Nanobody variants against the fluorescence recovery protein of Pseudanabaena

The target is the fluorescence recovery protein from Pseudanabaena: MQVMNAGWTQVEEEVARKAFDIAYKREINALIDSVRSKASCLNEIEDMWHLHDFLSVKRHEVDGRYDYNLPMLVFVFAGLIKDGWITVNELEGLNSDKIAKIMALSYM

The starting nanobody, numbered sequentially along its chain, is: EVQLVESGGGLVQPGRSLTLSCAASGFTISSYLLGWYRQAPGKQRELVAAIVDDLTAYADSVKGRFTISRDNAKNSIYLQMNSLRPEDTALYYCAARDMYSADMYWGQGTQVTVSS

Co-folded model of the target and the binder:
């Protein structure tokens, strides 16, 4: 009998952790690239305050998006697919019902 | 014929509560992905709450104040809205999506107005 944690098998948890971590890495790398681009265009002190405001918003968004909580992961992955940080292929190994829920949620 | 019919909207003072109901007919909600959307004047429609099986999710602006639920026996979906704020003023829509097809059903909406 396979042990289930909040409806997730050990194999499913391994797939989920990997996809979660790669999505985070991709989003952080994109953020770093945005900062480099904005930094190359600083001319006035107001540009610095705009960059500060941009980072404040981004920190809030990232912290809110990346909460590894097994019961809520179908919603997290749906958002990540909707925003293009992962593809459904990167979730291969989750059961078909979870994949169907994630894909349906991504279109909401 | 498939229908979703919302009810329970109205005019309320800030800090009060409302319960929205959505009666489904023509299909059984138990296998559907269910949600409540809202649209304020001049704004885009936004998802405020979703439920699939017993899992729920909420927009950040309503977390801790709104609760989505369903009653499969009555084929109905509910939104409990507590601690209402003027910013919650909107037309609220019930929606249902089949997980395995592209079918998406919408209600006509019920108006919620939060004003002192």
């Amino acid at each position: 009998m396979q042990v289930m944690n909040a409806g997730w098998t050990q194999v499913e948890e391994e797939v989920a952790r990997k996809a979660f971590d790669i999505a985070y890495k991709r989003e952080i790398n994109a953020l770093i690239d945005s900062v480099r681009s904005k930094a190359s265009c600083l001319n006035e002190i107001e540009d610095m305050w705009h960059l500060h405001d941009f980072l404040s918003v981004k920190r809030h968004e990232v912290d809110g998006r990346y909460d590894y909580n097994l019961p809520m992961l179908v919603f997290v992955f749906a958002g990540l697919i909707k925003d293009g940080w992962i593809t459904v292929n990167e979730l291969e190994g989750l059961n078909s019902d979870k994949i169907a829920k994630i894909m349906a949620l991504s279109y909401m | 014929e498939v229908q979703l019919v919302e009810s329970g909207g109205g005019l309320v003072q800030p800090g009060r509560s409302l319960t929205l109901s959505c009666a489904a007919s023509g299909f059984t909600i138990s296998s559907y992905l269910l949600g409540w959307y809202r649209q304020a004047p001049g704004k885009q429609r936004e998802l405020v709450a979703a439920i699939v099986d017993d899992l729920t999710a909420y927009a950040d602006s309503v977390k801790g104040r709104f609760t989505i639920s369903r009653d499969n026996a009555k084929n109905s979906i509910y939104l409990q809205m507590n601690s209402l704020r003027p910013e919650d003023t909107a037309l609220y829509y019930c929606a249902a999506r089949d997980m395995y097809s592209a079918d998406m059903y919408w209600g006509q909406g019920t108006q919620v107005t939060v004003s002192s």

All structures and outcomes below are computed predictions, plausible but untested by experiment.

The first candidate is Ala57→Leu + Arg97→Leu + Met99→Gly. In the starting design, our initial incumbent, Ala57 in CDR2 rests on target Phe75, while in CDR3 Arg97 lies against target Ala104 and Tyr107, and Met99 against target Lys101 and Ala104. Given these mutations, the model expects greatly diminished binding. No reliable bound arrangement emerges. Crowding at position 57 or a looser CDR3 could be responsible, but their effects can't be separated.

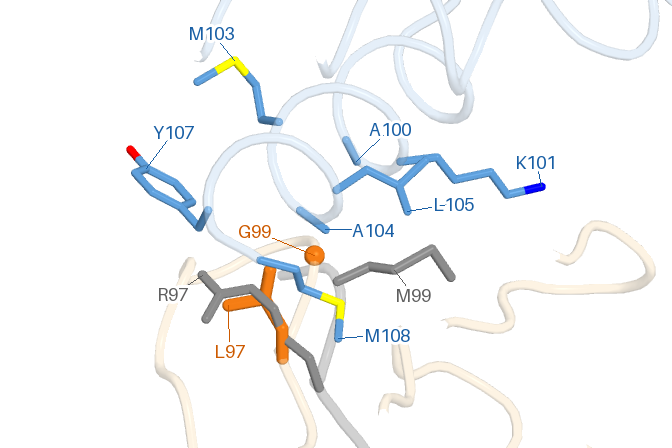
Arg97→Leu and Met99→Gly near target Lys101, Ala104 and Tyr107, with old side chains gray, new ones orange and target residues blue. Dashes in these pictures mark polar contacts in a single prediction; some don't hold up in repeat predictions, and the text doesn't count them.

Next is Leu34→Asp + Arg97→Gly + Tyr100→His. Leu34 in CDR1 grazes target Met108, Arg97 covers target Ala104 and Tyr107, and Tyr100 in CDR3 hydrogen-bonds to target Asp97 while leaning on target Ala100. Swap these in and the nanobody ends up a weaker predicted binder. The model can't place it with confidence. Glycine removes a packing side chain, histidine may not reach tyrosine's partner, and aspartate may unsettle the fold.

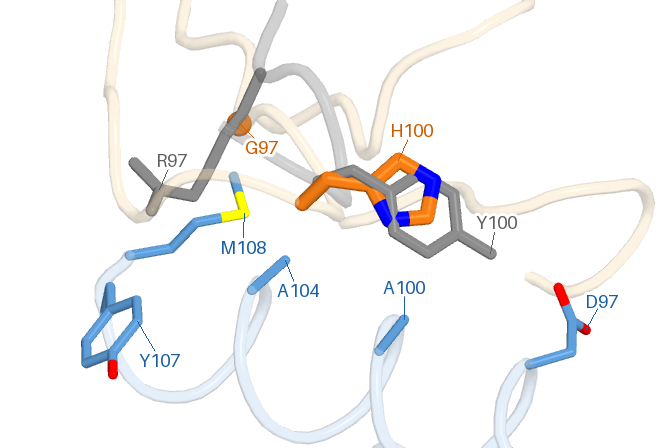
Arg97→Gly and Tyr100→His beside target Asp97, Ala100, Ala104 and Tyr107.

Leu33→Met changes a CDR1 residue that sits on a hydrophobic patch formed by target Ala104, Leu105 and Met108. Under this mutation, predicted affinity moves downward, and the binding geometry becomes uncertain. Since methionine is also nonpolar, the patch probably cares about shape, preferring a compact, branched side chain to a long, flexible one.

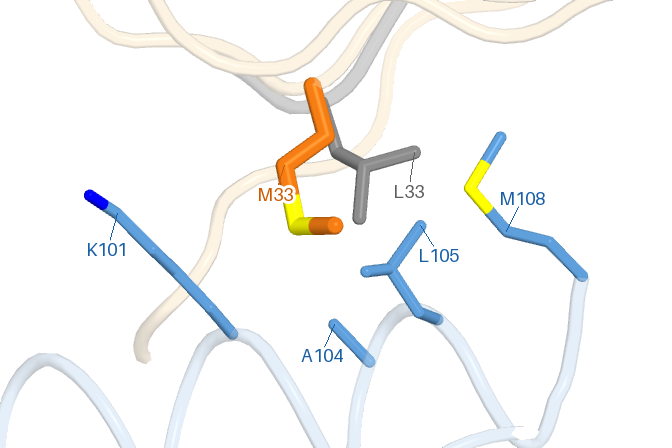
Leu33→Met with target Ala104, Leu105 and Met108.

Leu55→Ile alters the CDR2 side chain lying against target Pro71 and Phe75. The modelled complex binds about as tightly as the incumbent's, so leucine stays. Isoleucine keeps both contacts, suggesting that this helical surface accepts either isomer. Elsewhere, binder Arg97 gains a hydrogen bond to the backbone of target Ala104, and framework Leu47 loses touch with target Met108.

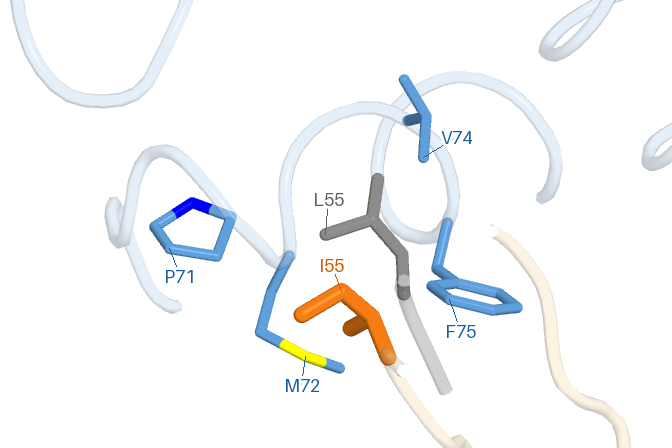
Leu55→Ile next to target Pro71 and Phe75.

Thr56→Ser removes a methyl group from a CDR2 residue that only brushes target Met72 and Phe75. Against the incumbent, it is predicted to win on binding, and it is carried forward. Serine is just as peripheral, while binder Arg97 gains the hydrogen bond to the backbone of target Ala104. That bond also appears with Leu55→Ile without any benefit, so the contacts don't really explain the gain.

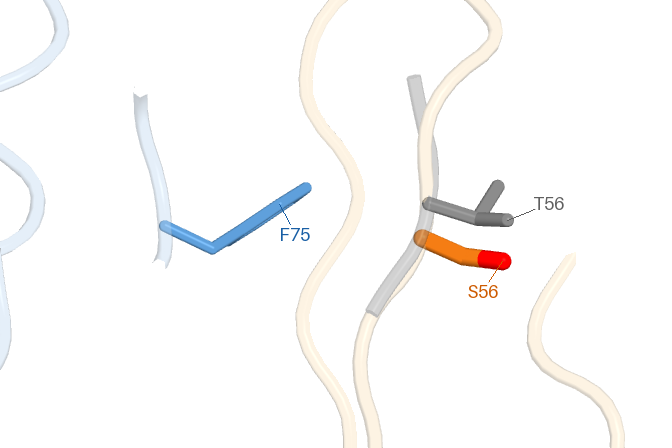
Thr56→Ser alongside target Phe75.

Arg97→Lys replaces the arginine that now makes that backbone bond and lies against target Ala104 and Tyr107. The prediction versus the incumbent: stronger, so Lys97 joins Ser56. Lysine gives up the arginine's contacts and settles against target Met108. The charge is unchanged, so the slimmer side chain may simply fit better where the target's helix ends, and the hydrogen bond looks dispensable.

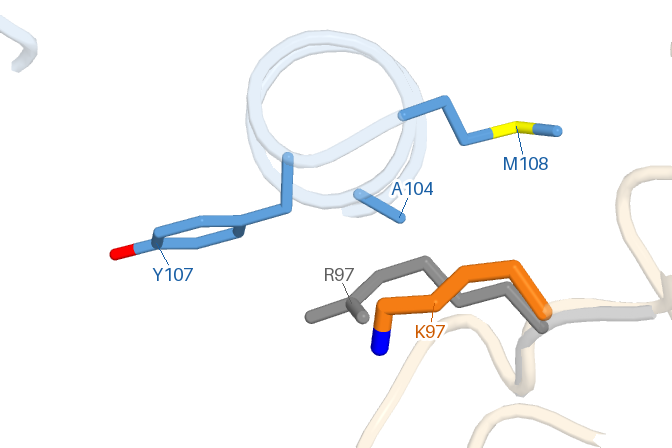
Arg97→Lys among target Ala104, Tyr107 and Met108.

Leu34→Val + Ser56→Val + Met99→Val comes next. Leu34 skims target Met108, Ser56 skims target Met72 and Phe75, and Met99 now rests on target Ala100 and Lys101. Given the three valines, the model expects diminished binding. Each keeps its predecessor's contacts, and binder Val52 even adds target Leu105, so the contacts offer no clear cause. Valine at 56 does restore a threonine-like branch, which might contribute.

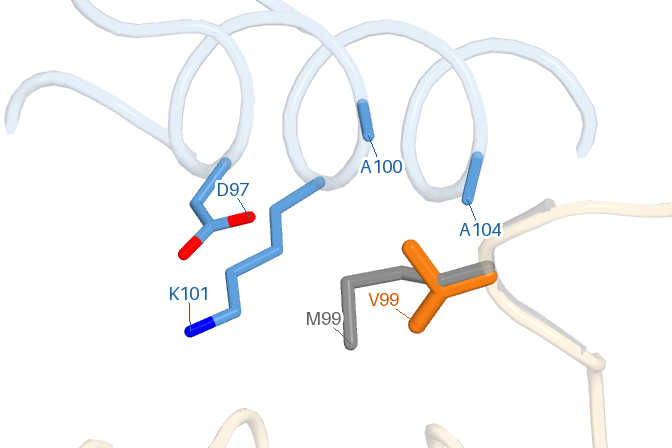
Met99→Val near target Ala100 and Lys101.

In Leu33→Val + Ala50→Met + Lys97→Phe, the outgoing Leu33 covers the target's hydrophobic patch, Ala50 in CDR2 hardly reaches target Phe75, and Lys97 meets target Met108. Swap these in and the nanobody is predicted to bind much like the incumbent, which stays. Val33 keeps leucine's partners, Met50 reaches target Phe75, Leu105 and Met108, and Phe97 spans target Ala104, Tyr107 and Met108. Binder Val52 and Met99 also pick up target Leu105 and Ala104, respectively. More hydrophobic contact doesn't automatically help, though gains and losses could be cancelling here.

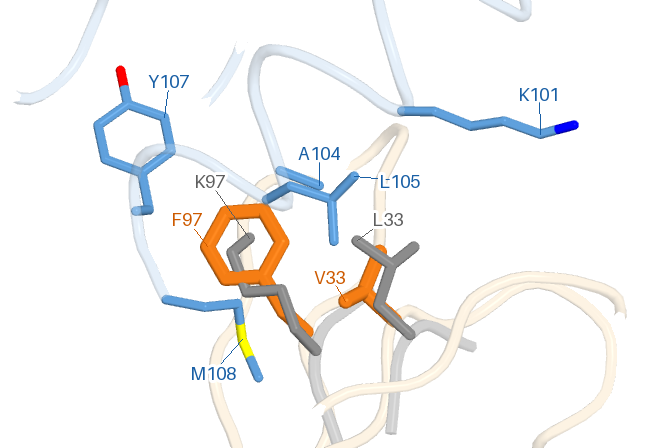
Leu33→Val and Lys97→Phe with target Ala104, Leu105, Tyr107 and Met108.

Leu33→Ser + Asp53→Tyr + Ser56→Leu changes the leucine on the hydrophobic patch, the CDR2 aspartate that forms a salt bridge with target Lys101, and the serine near target Met72 and Phe75. Under these mutations, computed affinity drops steeply, and no dependable complex is found. Serine offers the patch little nonpolar surface and tyrosine can't pair charges with lysine, so either is a reasonable suspect.

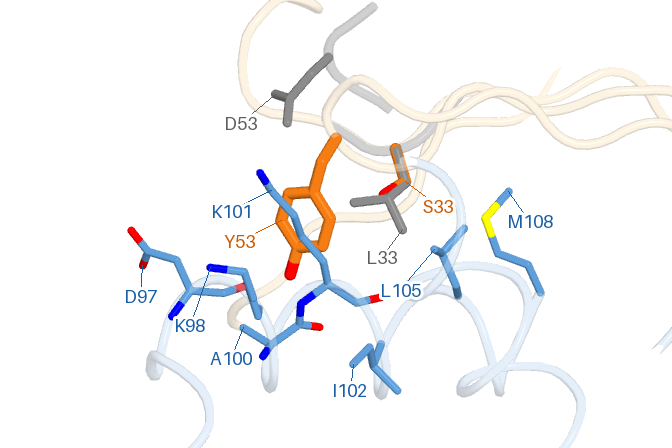
Leu33→Ser and Asp53→Tyr laid onto the earlier design's pose, near target Lys101, Leu105 and Met108.

Met99→Leu changes only the CDR3 residue resting on target Ala100 and Lys101. The complex with this variant is modelled to bind about as tightly as the incumbent's, and methionine is retained. Leucine keeps target Lys101 but lets go of target Ala100, which suggests that the latter contact is worth little from this position.

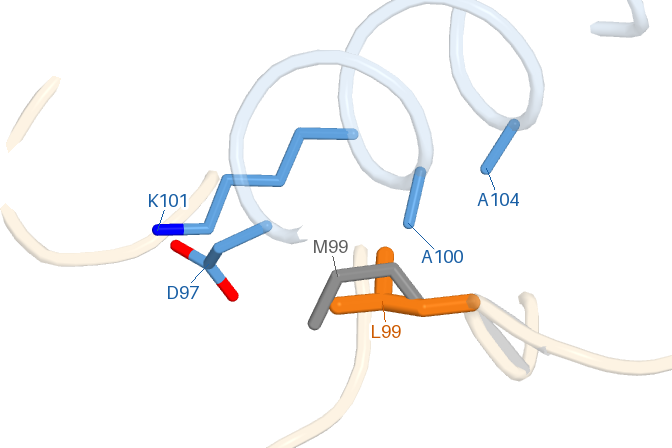
Met99→Leu beside target Asp97, Ala100 and Lys101.

Now take Asp53→Leu + Lys97→Arg + Met99→Glu. Asp53 pairs with target Lys101, Lys97 touches target Met108, and Met99 touches target Ala100 and Lys101. Against the incumbent, this candidate is expected to lose heavily on binding. Its placement is too uncertain to read contacts from. It removes the salt bridge's acid and reverses the favorable lysine swap, both plausible costs, while glutamate's share is unknown.

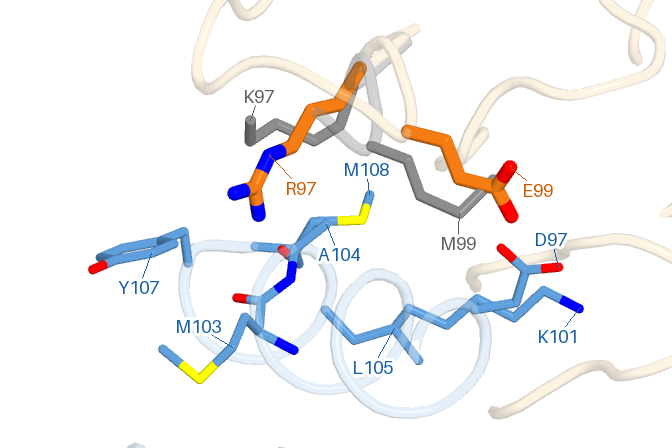
Lys97→Arg and Met99→Glu overlaid on the earlier design's pose, with target Asp97, Lys101 and Met108.

Ser56→Thr + Met99→Glu + Tyr100→Arg involves the serine bordering target Met72 and Phe75, the methionine on target Ala100 and Lys101, and the tyrosine bonded to target Asp97. The prediction versus the incumbent: much weaker. Thr56 stays marginal and Glu99 lies against target Lys101, but Arg100 finds no lasting partner. Losing tyrosine's hydrogen bond and packing probably adds to the cost of restoring threonine. A positive charge near an acidic target residue doesn't guarantee a salt bridge.

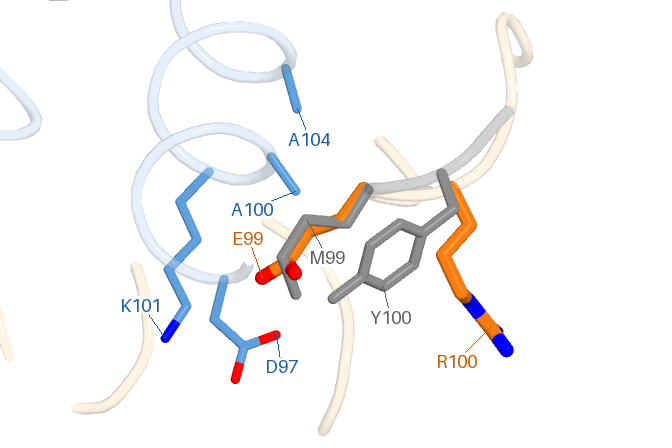
Met99→Glu and Tyr100→Arg near target Asp97, Ala100 and Lys101.

With Leu33→Val + Leu34→Lys + Val52→Lys, the residues replaced are Leu33 on the hydrophobic patch, Leu34 at the fringe of target Met108, and CDR2's Val52 against target Phe75 and Lys101. Given this set, the model expects sharply diminished binding and settles on no convincing arrangement. Val33 has already appeared in a tie, so suspicion falls on the lysines. One would put a positive charge beside target Lys101, and the other may disturb the nanobody's core.

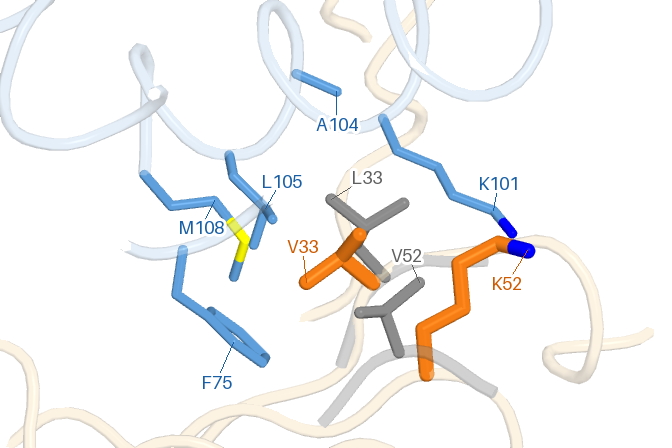
Leu33→Val and Val52→Lys placed on the earlier design's pose, by target Phe75, Lys101 and Leu105.

Asp53→Gln + Lys97→Ile + Tyr100→Phe changes the binder's partners for target Lys101, Met108 and Asp97, in that order. Swap these in and the nanobody ends up a far weaker predicted binder, with no trustworthy docked position. Glutamine lacks aspartate's charge and phenylalanine lacks tyrosine's hydroxyl, so these modest-looking changes may undo both polar anchors. A cost from isoleucine can't be excluded.

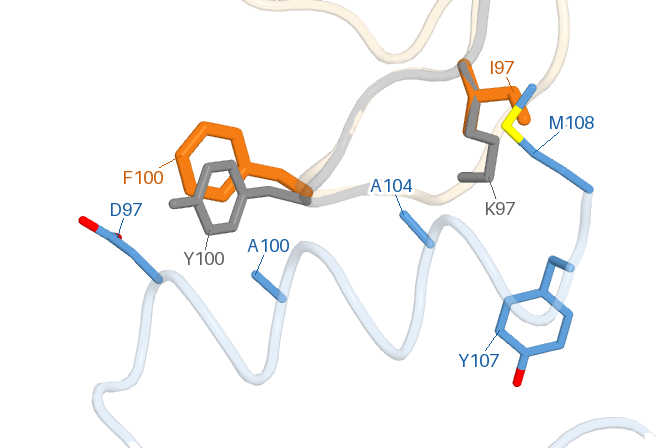
Lys97→Ile and Tyr100→Phe superimposed on the earlier design's pose, with target Asp97, Ala100 and Met108.

Leu33→Ile + Ala57→Asn + Met99→Glu replaces the leucine on target Ala104, Leu105 and Met108, the alanine on target Phe75, and the methionine on target Ala100 and Lys101. Under these mutations, predicted affinity moves upward, and all three enter the incumbent. Ile33 holds target Leu105 and Met108, while Asn57 keeps target Phe75 and adds target Met72. Glu99 lies against target Lys101 but also near the like charge of target Asp97. Asparagine's added reach or isoleucine's shape may outweigh that repulsion, but no single mutation can be credited.

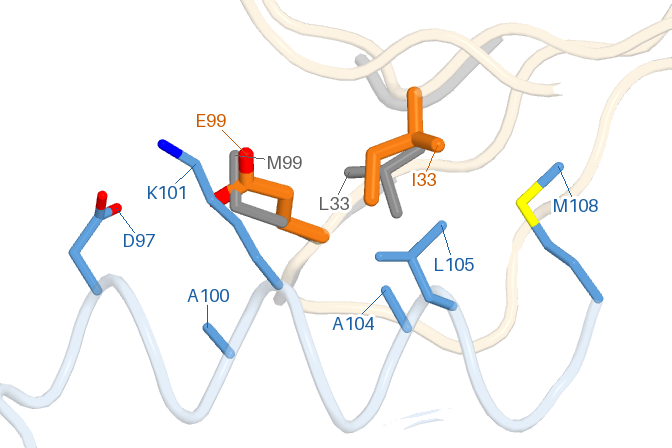
Leu33→Ile and Met99→Glu with target Asp97, Lys101, Leu105 and Met108.

Asn57→His changes the residue now touching target Met72 and Phe75. The modelled complex binds less tightly than the incumbent's. Histidine keeps only target Phe75, and framework Leu47 comes off target Met108. The rigid ring may be too bulky for this spot, shifting the nanobody enough to affect packing farther away.

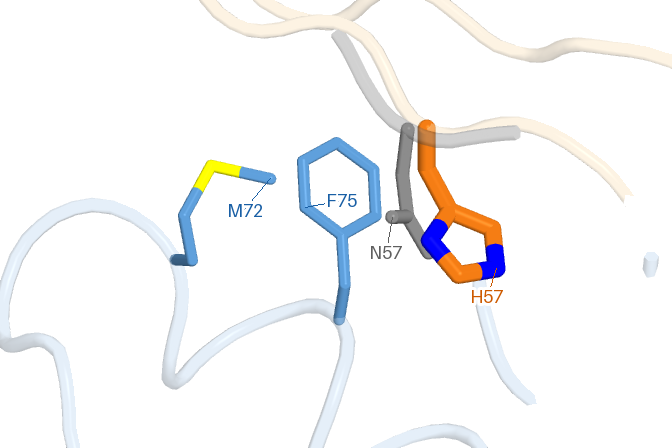
Asn57→His beside target Met72 and Phe75.

Lys97→Ala shortens a side chain that, in the current incumbent, lies against target Ala104 and Met108. It is predicted to lose to the incumbent on binding, so lysine stays. Alanine still touches target Met108 but no longer reaches target Ala104, suggesting that lysine's long hydrocarbon stem provides useful packing.

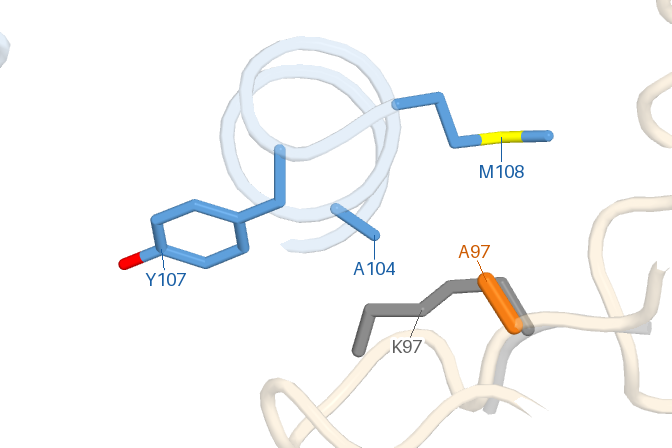
Lys97→Ala near target Ala104, Tyr107 and Met108.

The best design overall carries Leu33→Ile + Thr56→Ser + Ala57→Asn + Arg97→Lys + Met99→Glu. It is predicted to bind far better than the start, with moderate confidence in the modelled interface.

Its sequence is: EVQLVESGGGLVQPGRSLTLSCAASGFTISSYILGWYRQAPGKQRELVAAIVDDLSNYADSVKGRFTISRDNAKNSIYLQMNSLRPEDTALYYCAAKDEYSADMYWGQGTQVTVSS

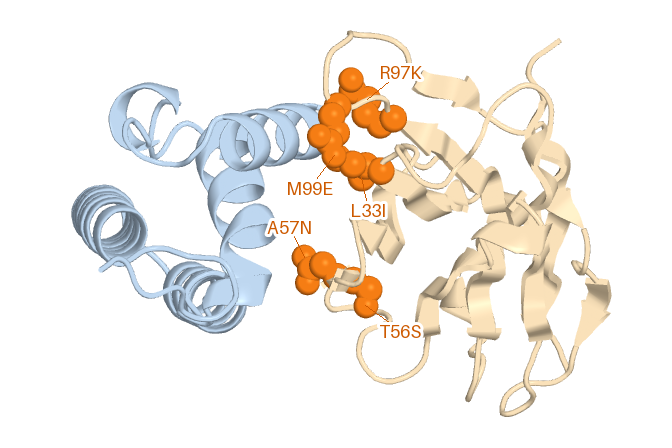
The whole final complex, with the target pale blue, the binder pale orange and side chains that differ from the start as orange spheres.

For this target, the predictions favor well-fitted packing over two largely helical, hydrophobic patches. Around target Ala104, Leu105 and Met108, that means a branched aliphatic residue at binder position 33 and lysine rather than arginine or alanine at 97, supported by binder Tyr37, Leu47 and Met104. Around target Pro71, Met72 and Phe75, it means valine at binder position 52, leucine or isoleucine at 55, serine at 56, and a modest side chain such as asparagine at 57.

The predictions also favor keeping the salt bridge from binder Asp53 to target Lys101 and the hydrogen bond from binder Tyr100 to target Asp97. Every candidate that replaces either residue fares worse, though always alongside other mutations. Binder position 99 looks more forgiving, with methionine, leucine and glutamate all appearing in competitive designs. On the binder, the model argues against methionine at 33, histidine at 57 and, less certainly, charges at 34 or 52, and it gives no reason to add hydrophobic bulk merely to make more contact.